User: The target is UPF0250 protein D0C16_12075, from Cellvibrionales.

Target sequence: MSQQQPPKIEFPCENYPIKVMGDAVPELHSYVIEIMERHAPGFDQTRITVKESSKGSFRSLTVWITATGIDQLSAIHDDLRLNRMIKMVL

Starting binder: GEEEEEEELFELFSQIFTEELDAAKSREAYEEAKIKIRSAFRDFLKRVKNPKIKKKIRKFFASIL

Folding the sequences together gives this model.
Amino acid sequence: MSQQQPPKIEFPCENYPIKVMGDAVPELHSYVIEIMERHAPGFDQTRITVKESSKGSFRSLTVWITATGIDQLSAIHDDLRLNRMIKMVL
Amino acid sequence: GEEEEEEELFELFSQIFTEELDAAKSREAYEEAKIKIRSAFRDFLKRVKNPKIKKKIRKFFASIL
């Protein structure tokens, strides 16, 4: 069960981090941008940070958005996970 | 192979989760991070096939949550 009660976040919440972990393939970055632009248009792509796994097979991207509501955050998580290259969304 | 990738993924998740908890600057932020991490570990545990990696996941979970 992912969450049993809503988080105590006031919306809009600026500088909200979303961490997306997936296969270290060239398509990962563009896929994450596509989904995030769909749900948080105009987010600052220059703030995206990258972490690599120990052997380079996986990456974690941190994206910073203005979160506008629980429905938006849920839609982002659900949408991101539709692609098999995505392993975890935090 | 698949076992080596599961180990590598566990290492990445463990590092990310530890950083998330260490970055929390309030009790509310810490508790929210724990909820997200608990859910993520539960999902990861269901997907892992290697029993050695499952054991590492459970041990890590017990050590931080």

Model: All structures and outcomes here are computed, with binding judged from a predicted interface rather than measured.

User: The first variant makes Glu8Pro, Leu9Thr and Glu11Asp in the binder's first helix. Glu8 hydrogen-bonds to the target's Ser53 and the loop from Lys55 to Ser57, Leu9 touches target Phe58 and Lys87, and Glu11 bonds to target Ser54. What happens?

Model: Predicted affinity is much lower, so the starting design remains the parent. The binder shifts: Asp11 still bonds to target Ser54, but Pro8 and Thr9 only graze the target. Proline cannot make glutamate's hydrogen bonds and may also distort the helix.

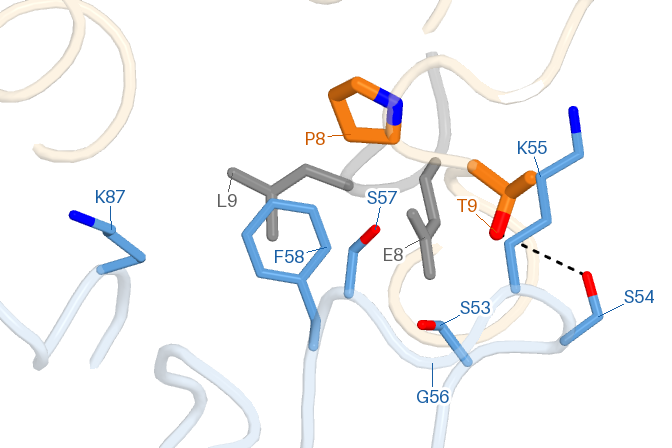
Glu8Pro and Leu9Thr near target Ser53 to Phe58 and Lys87, with old side chains gray, new ones orange and target residues blue. Here and below, any dashes link polar atoms that lie close in one sampled model; the description keeps to bonds found in a majority of the models.

User: What about Leu12Glu, Gln15Ile and Lys36Asn? Leu12 rests on target Lys51, Ser53 and Phe58, Gln15 on Lys51, and Lys36 brushes target Leu90.

Model: The calculation strongly disfavors them. Glu12 reaches target Met21 and Ser54 but leaves Phe58, Ile15 hardly meets Lys51, and Asn36 packs against Leu90. Putting a charge in place of a hydrophobic contact is a plausible cause.

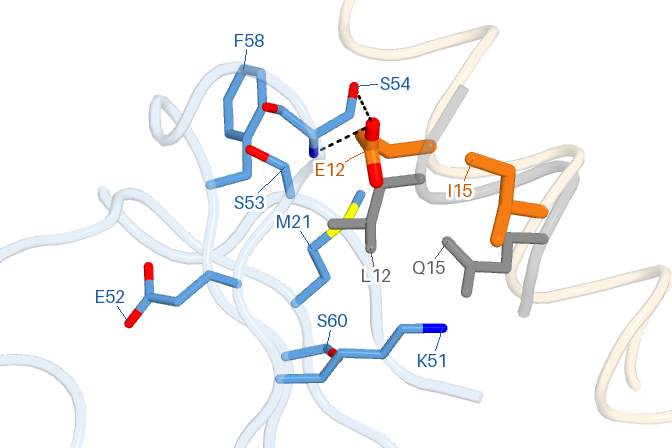
Leu12Glu and Gln15Ile with target Met21, Lys51, Ser53 and Phe58.

User: And Glu8Arg, Leu12Ala and Gln15Leu, where the old residues hold the target's Ser53 to Phe58 stretch and Lys51?

Model: This variant underperforms badly in silico. No reliable binding arrangement emerges, so its contacts are unknown. Reversing the charge at 8 and shrinking 12 could both contribute.

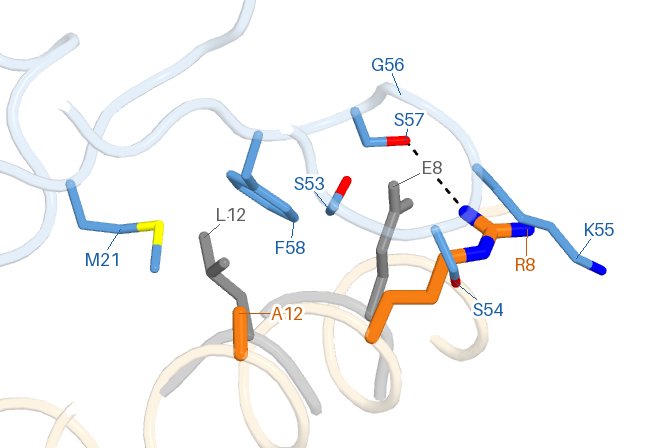
Glu8Arg and Leu12Ala with target Met21 and Ser53 to Phe58.

User: In the second helix, Arg47 bonds to the backbone of target Lys87 and lies near the positive target Arg81. What does Arg47Ala do?

Model: It is predicted to be harmless, without improving on the parent, which stays. Ala47 makes no lasting contact. Perhaps relief from charge repulsion offsets the lost bond.

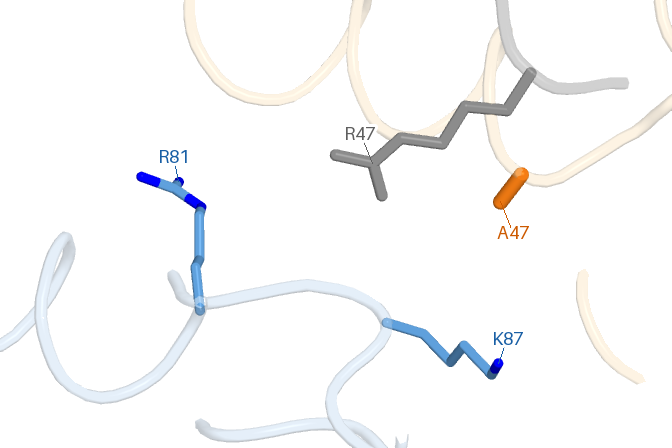
Arg47Ala with target Arg81 and Lys87.

User: Next come Glu8Met, Glu32Ser and Ala40Ser. Glu8 bonds to the target loop, Glu32 skims target Pro7 and Ile9, and Ala40 sits on target Met88.

Model: Together they are predicted to diminish binding sharply, and the binder's placement becomes uncertain. Methionine lacks the carboxylate that accepts the loop's hydrogen bonds, a likely cost, though the serines may share the blame.

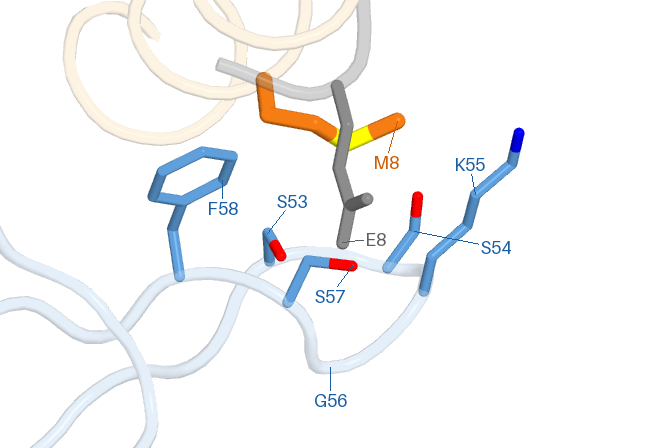
Glu8Met with target Ser53 to Phe58.

User: What about Glu32Met alone, at that faint contact with target Pro7 and Ile9?

Model: Predicted affinity is about the same, and the parent stands. Met32 packs more closely on both residues, but this patch apparently offers little reward.

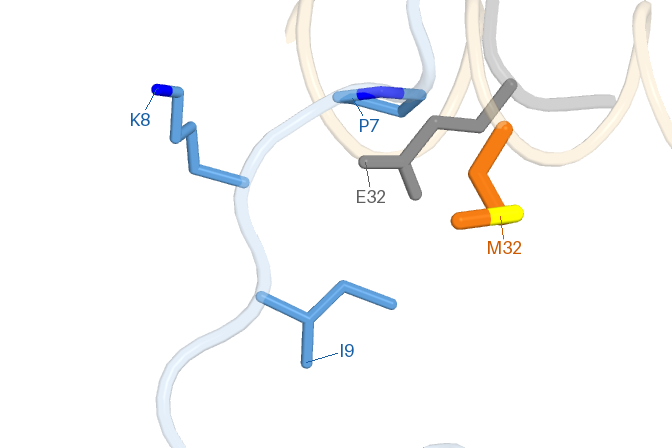
Glu32Met with target Pro7, Lys8 and Ile9.

User: Suppose Glu8Pro comes with Ile37Val. Glu8 has its loop bonds, while Ile37 only brushes target Leu90.

Model: The pair is predicted to be very harmful. Pro8 touches target Ser53 and Lys55 without hydrogen bonding, and Val37 still brushes Leu90. Since little changes at 37, replacing Glu8 is the likelier cause.

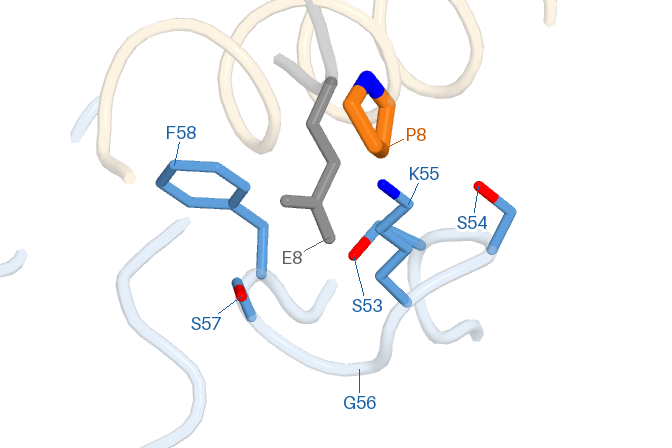
Glu8Pro with target Ser53 to Phe58.

User: How do Glu5Leu and Leu12Phe fare? Glu5 leans on target Phe58, and Leu12 on target Lys51, Ser53 and Phe58.

Model: They are predicted to boost binding, and this variant becomes the parent. Leu5 keeps the Phe58 contact, while Phe12 extends its footprint to target Glu52, Arg59 and Ser60. A broad ring probably covers these strands better, and leucine may suit Phe58, but the pair doesn't separate those effects.

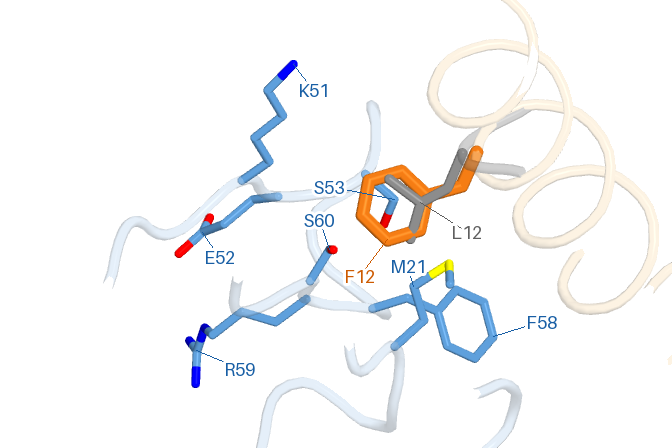
Leu12Phe with target Met21, Lys51 to Ser53 and Phe58 to Ser60.

User: On that parent, Gln15 has no stable contact and Ala40 touches target Met88. What of Gln15Glu with Ala40Leu?

Model: The calculation is indifferent, so neither is kept. Glu15 forms a salt bridge with target Lys51, and Leu40 reaches both Met88 and Leu90, while binder Ile16 loses target Lys19. Added contacts need not raise predicted affinity.

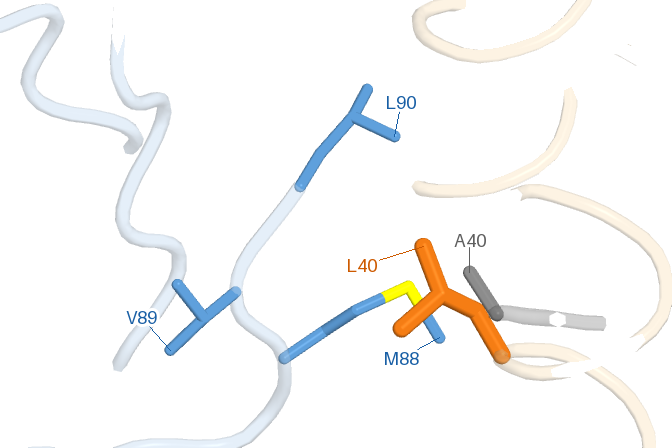
Ala40Leu with target Met88, Val89 and Leu90.

User: And Phe12Ser, Glu19Val and Glu32Leu? Phe12 spans the target strands, Glu19 pairs with target Lys51, and Glu32 grazes target Lys8 and Ile9.

Model: Predicted affinity is lower. Ser12 touches only target Met21, Val19 forfeits the salt bridge, and Leu32 stays in faint contact. Losing the ring, the charge pair or both probably explains it.

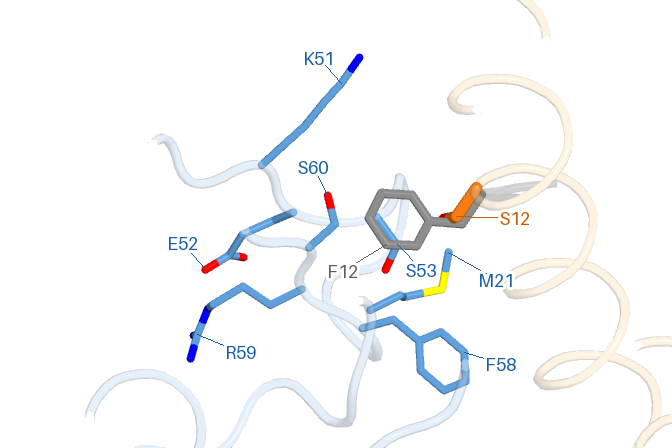
Phe12Ser with target Met21, Lys51 to Ser53 and Phe58 to Ser60.

User: Phe13 nestles against target Met21, Lys87 and Met88, whereas Arg38 has no regular partner. What do Phe13Tyr and Arg38Gln do?

Model: The variant underperforms in silico. Tyr13 keeps both methionines and bonds to the backbone of target Lys87, and Gln38 makes no contact. A hydroxyl may fit this greasy spot poorly, though the change at 38 could matter too.

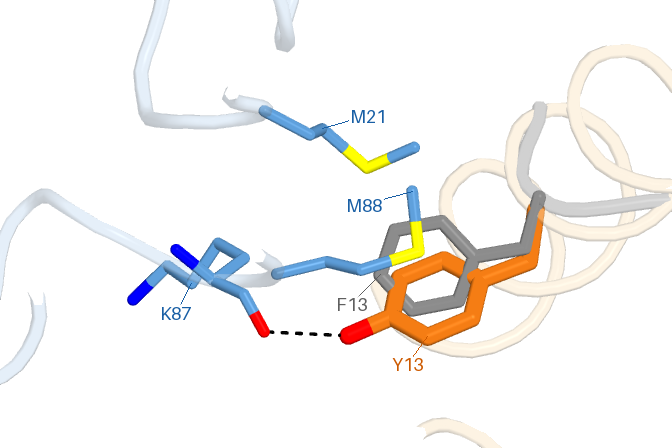
Phe13Tyr with target Met21, Lys87 and Met88.

User: Next are Ile35Arg, Asp43Glu and, in the third helix, Ser63Glu. Only Asp43 has a steady partner, forming a salt bridge with target Arg81.

Model: The calculation favors this set, which becomes the parent. Glu43 keeps the bridge, and Arg35 and Glu63 make no persistent target contact. The contacts don't explain the gain, and no single substitution can be credited.

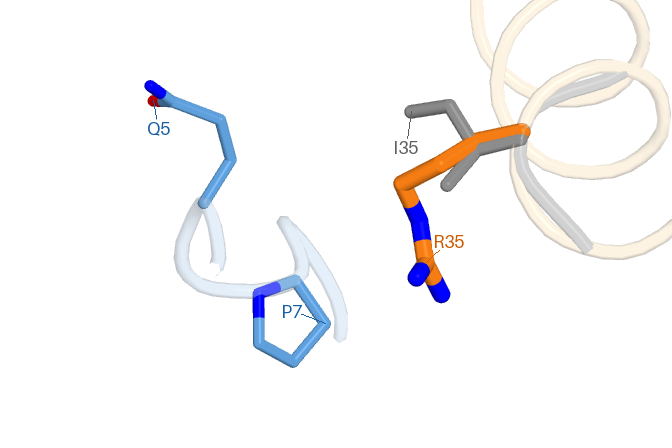
Ile35Arg with target Gln5 and Pro7.

User: What about Phe13Met with Arg47Gln? Phe13 lies on target Met21, Lys87 and Met88, and Arg47 bonds to the Lys87 backbone.

Model: Predicted affinity hardly moves, so the parent is retained. Met13 only skims the methionines, Gln47 rests on Lys87, and the Glu43 bridge disappears. Binder Phe12, Ile16 and Phe17 pick up contacts with the target methionines, which may compensate.

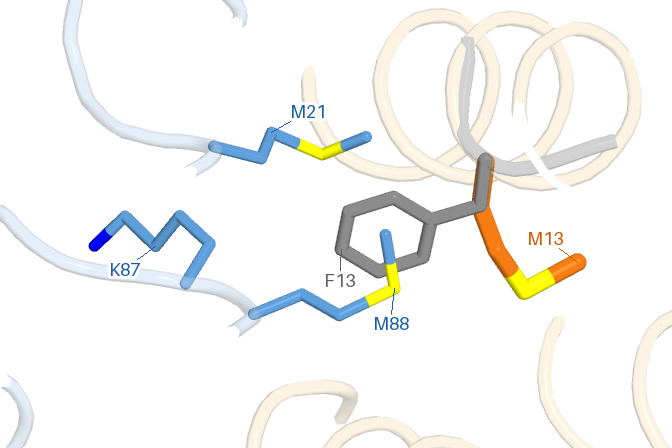
Phe13Met with target Met21, Lys87 and Met88.

User: Leu9 packs against target Phe58 and Lys87. How does Leu9Met do?

Model: It outperforms the parent in silico and is carried forward. Met9 has the same partners, while binder Ile16 gains target Ser60 and binder Glu19 packs onto target Lys51. The flexible, unbranched side chain may let the helix settle better.

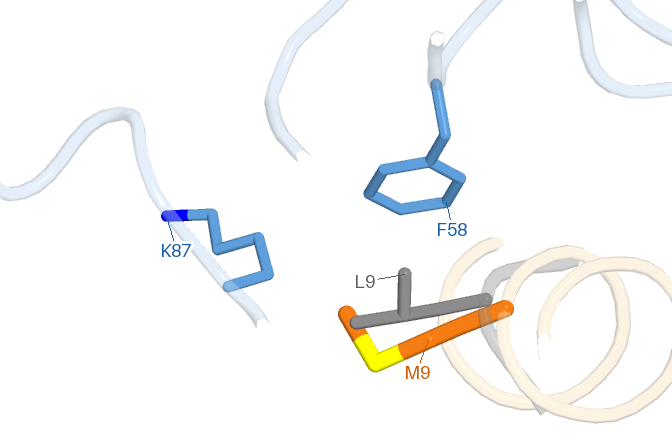
Leu9Met with target Phe58 and Lys87.

User: And Phe12Met, where the ring covers target Lys51 to Ser53 and Phe58 to Ser60?

Model: That is predicted to diminish binding. Met12 reaches all those residues plus target Met21, so the list of partners doesn't explain the loss. A flat, rigid ring may simply fit better.

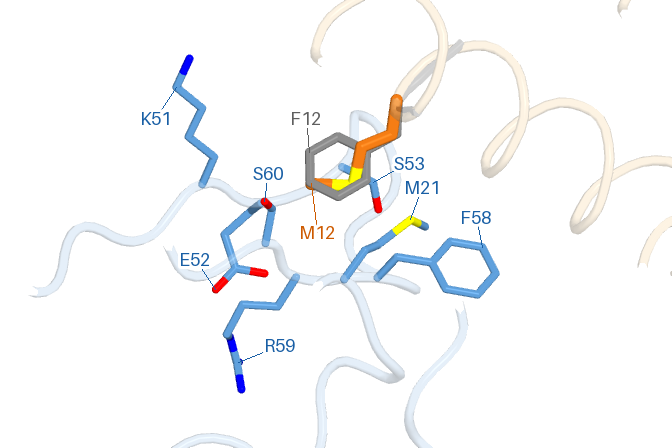
Phe12Met with target Met21, Lys51 to Ser53 and Phe58 to Ser60.

User: What if Phe12Leu puts the starting residue back on those same strands?

Model: Predicted affinity is lower than the parent's. Leu12 touches only target Ser53 and Phe58. This single substitution supports the idea that the ring contributed to the earlier gain.

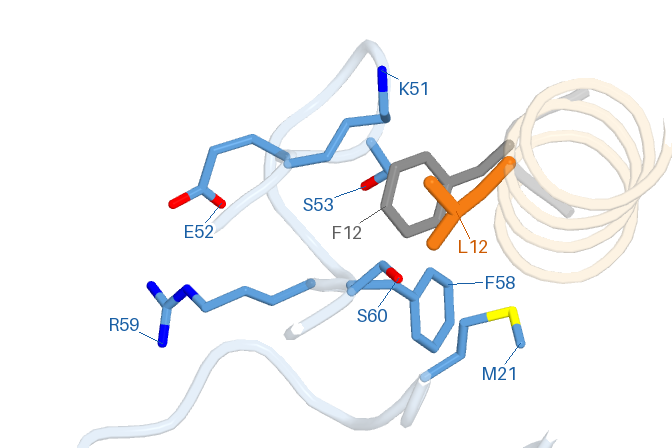
Phe12Leu with target Met21, Lys51 to Ser53 and Phe58 to Ser60.

User: Glu31, in the second helix, has no steady contact with the target. What does Glu31His do?

Model: It is predicted to be harmful. His31 has no steady contact either, yet binder Ile16, Glu19 and Glu32 each lose some packing. Any effect is presumably indirect, and its cause is unclear.

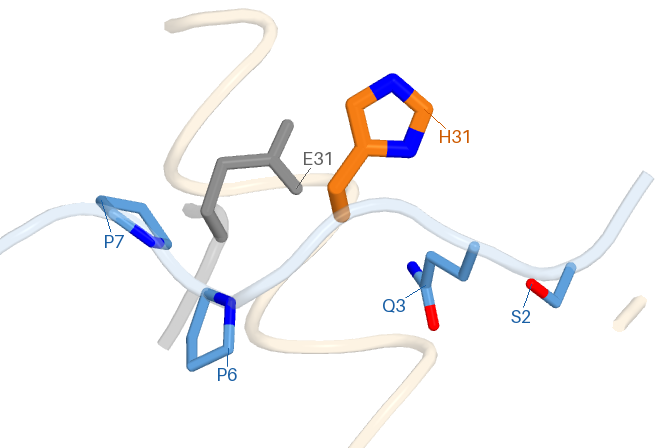
Glu31His with target Ser2, Gln3, Pro6 and Pro7.

User: In this parent, Lys36 lies against target Tyr16 and Leu90 and bonds to the backbone of target Pro17. What about Lys36Val?

Model: The calculation disfavors it. Val36 retains only Leu90, probably because it lacks both lysine's reach and its hydrogen-bonding amine.

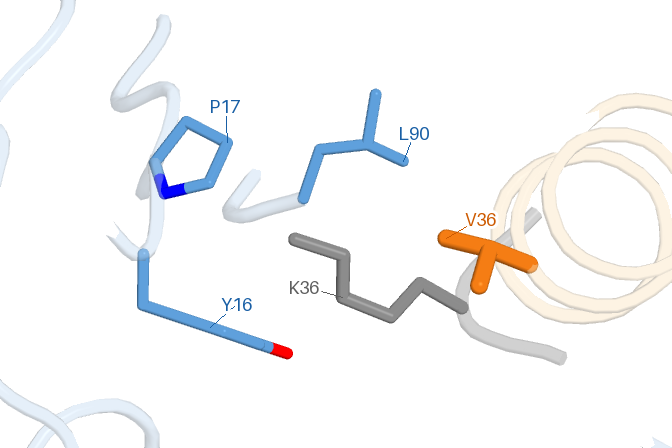
Lys36Val with target Tyr16, Pro17 and Leu90.

User: And Ala40Asn, where alanine now just grazes target Met88 and Leu90?

Model: It underperforms in silico. Asn40 packs on target Met88 and bonds to Arg81 and the Val89 backbone, but binder Ile16, Glu19 and Glu32 lose contacts. Since leucine was tolerated in an earlier pair, polarity seems a likelier problem than size.

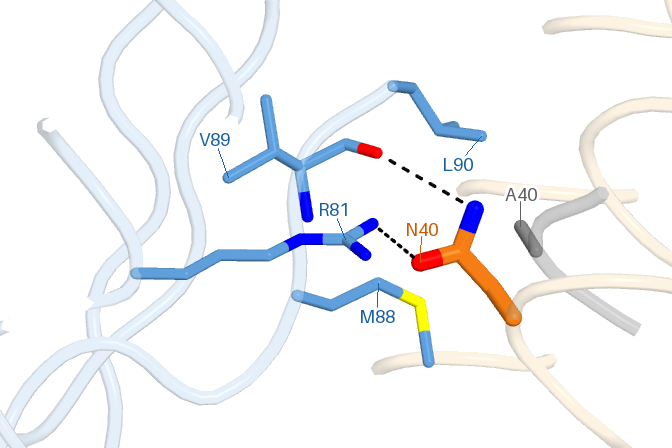
Ala40Asn with target Arg81, Met88, Val89 and Leu90.

User: Which design comes out best, and what does this target want?

Model: The best carries Glu5Leu, Leu9Met, Leu12Phe, Ile35Arg, Asp43Glu and Ser63Glu. Its predicted affinity is much higher than the starting design's, and its interface is modelled with confidence.

Final binder: GEEELEEEMFEFFSQIFTEELDAAKSREAYEEAKRKIRSAFREFLKRVKNPKIKKKIRKFFAEIL

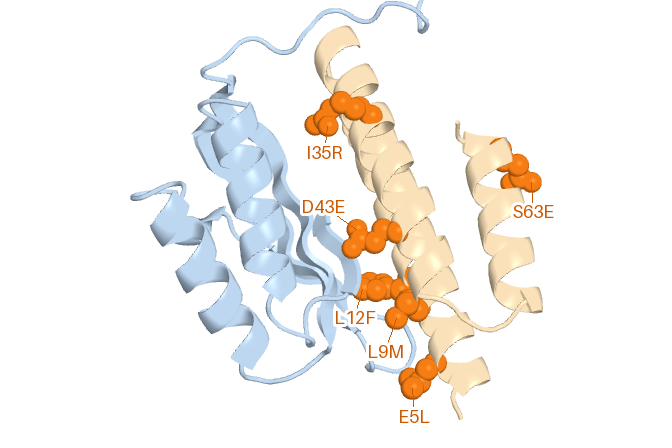
The whole final complex, with the target pale blue, the binder pale orange and side chains that differ from the start as orange spheres.

The predictions favor a first helix that lays hydrophobic side chains across the target's strands. At binder position 12, phenylalanine is preferred to leucine or methionine, and at 9, methionine to leucine. Both join Leu5 around target Phe58, while binder Phe13, Ile16 and Phe17 cover the patch formed by target Met21, Met88 and Leu90.

Polar contacts border this core. Binder Glu8 bonds to the target's Ser53 to Ser57 segment, and every variant replacing it is strongly disfavored, though always alongside other substitutions. Binder Lys36 supplies reach and a hydrogen bond to target Pro17. Glutamates at 19, 20 and 43 pair with target Lys51, Lys19 and Arg81, but their individual worth is untested.

Binder positions 32 and 47 look tolerant in the variants tried. The predictions argue against replacing Glu8, shrinking or charging position 12, and introducing valine at 36, histidine at 31, asparagine at 40 or, less certainly, tyrosine at 13.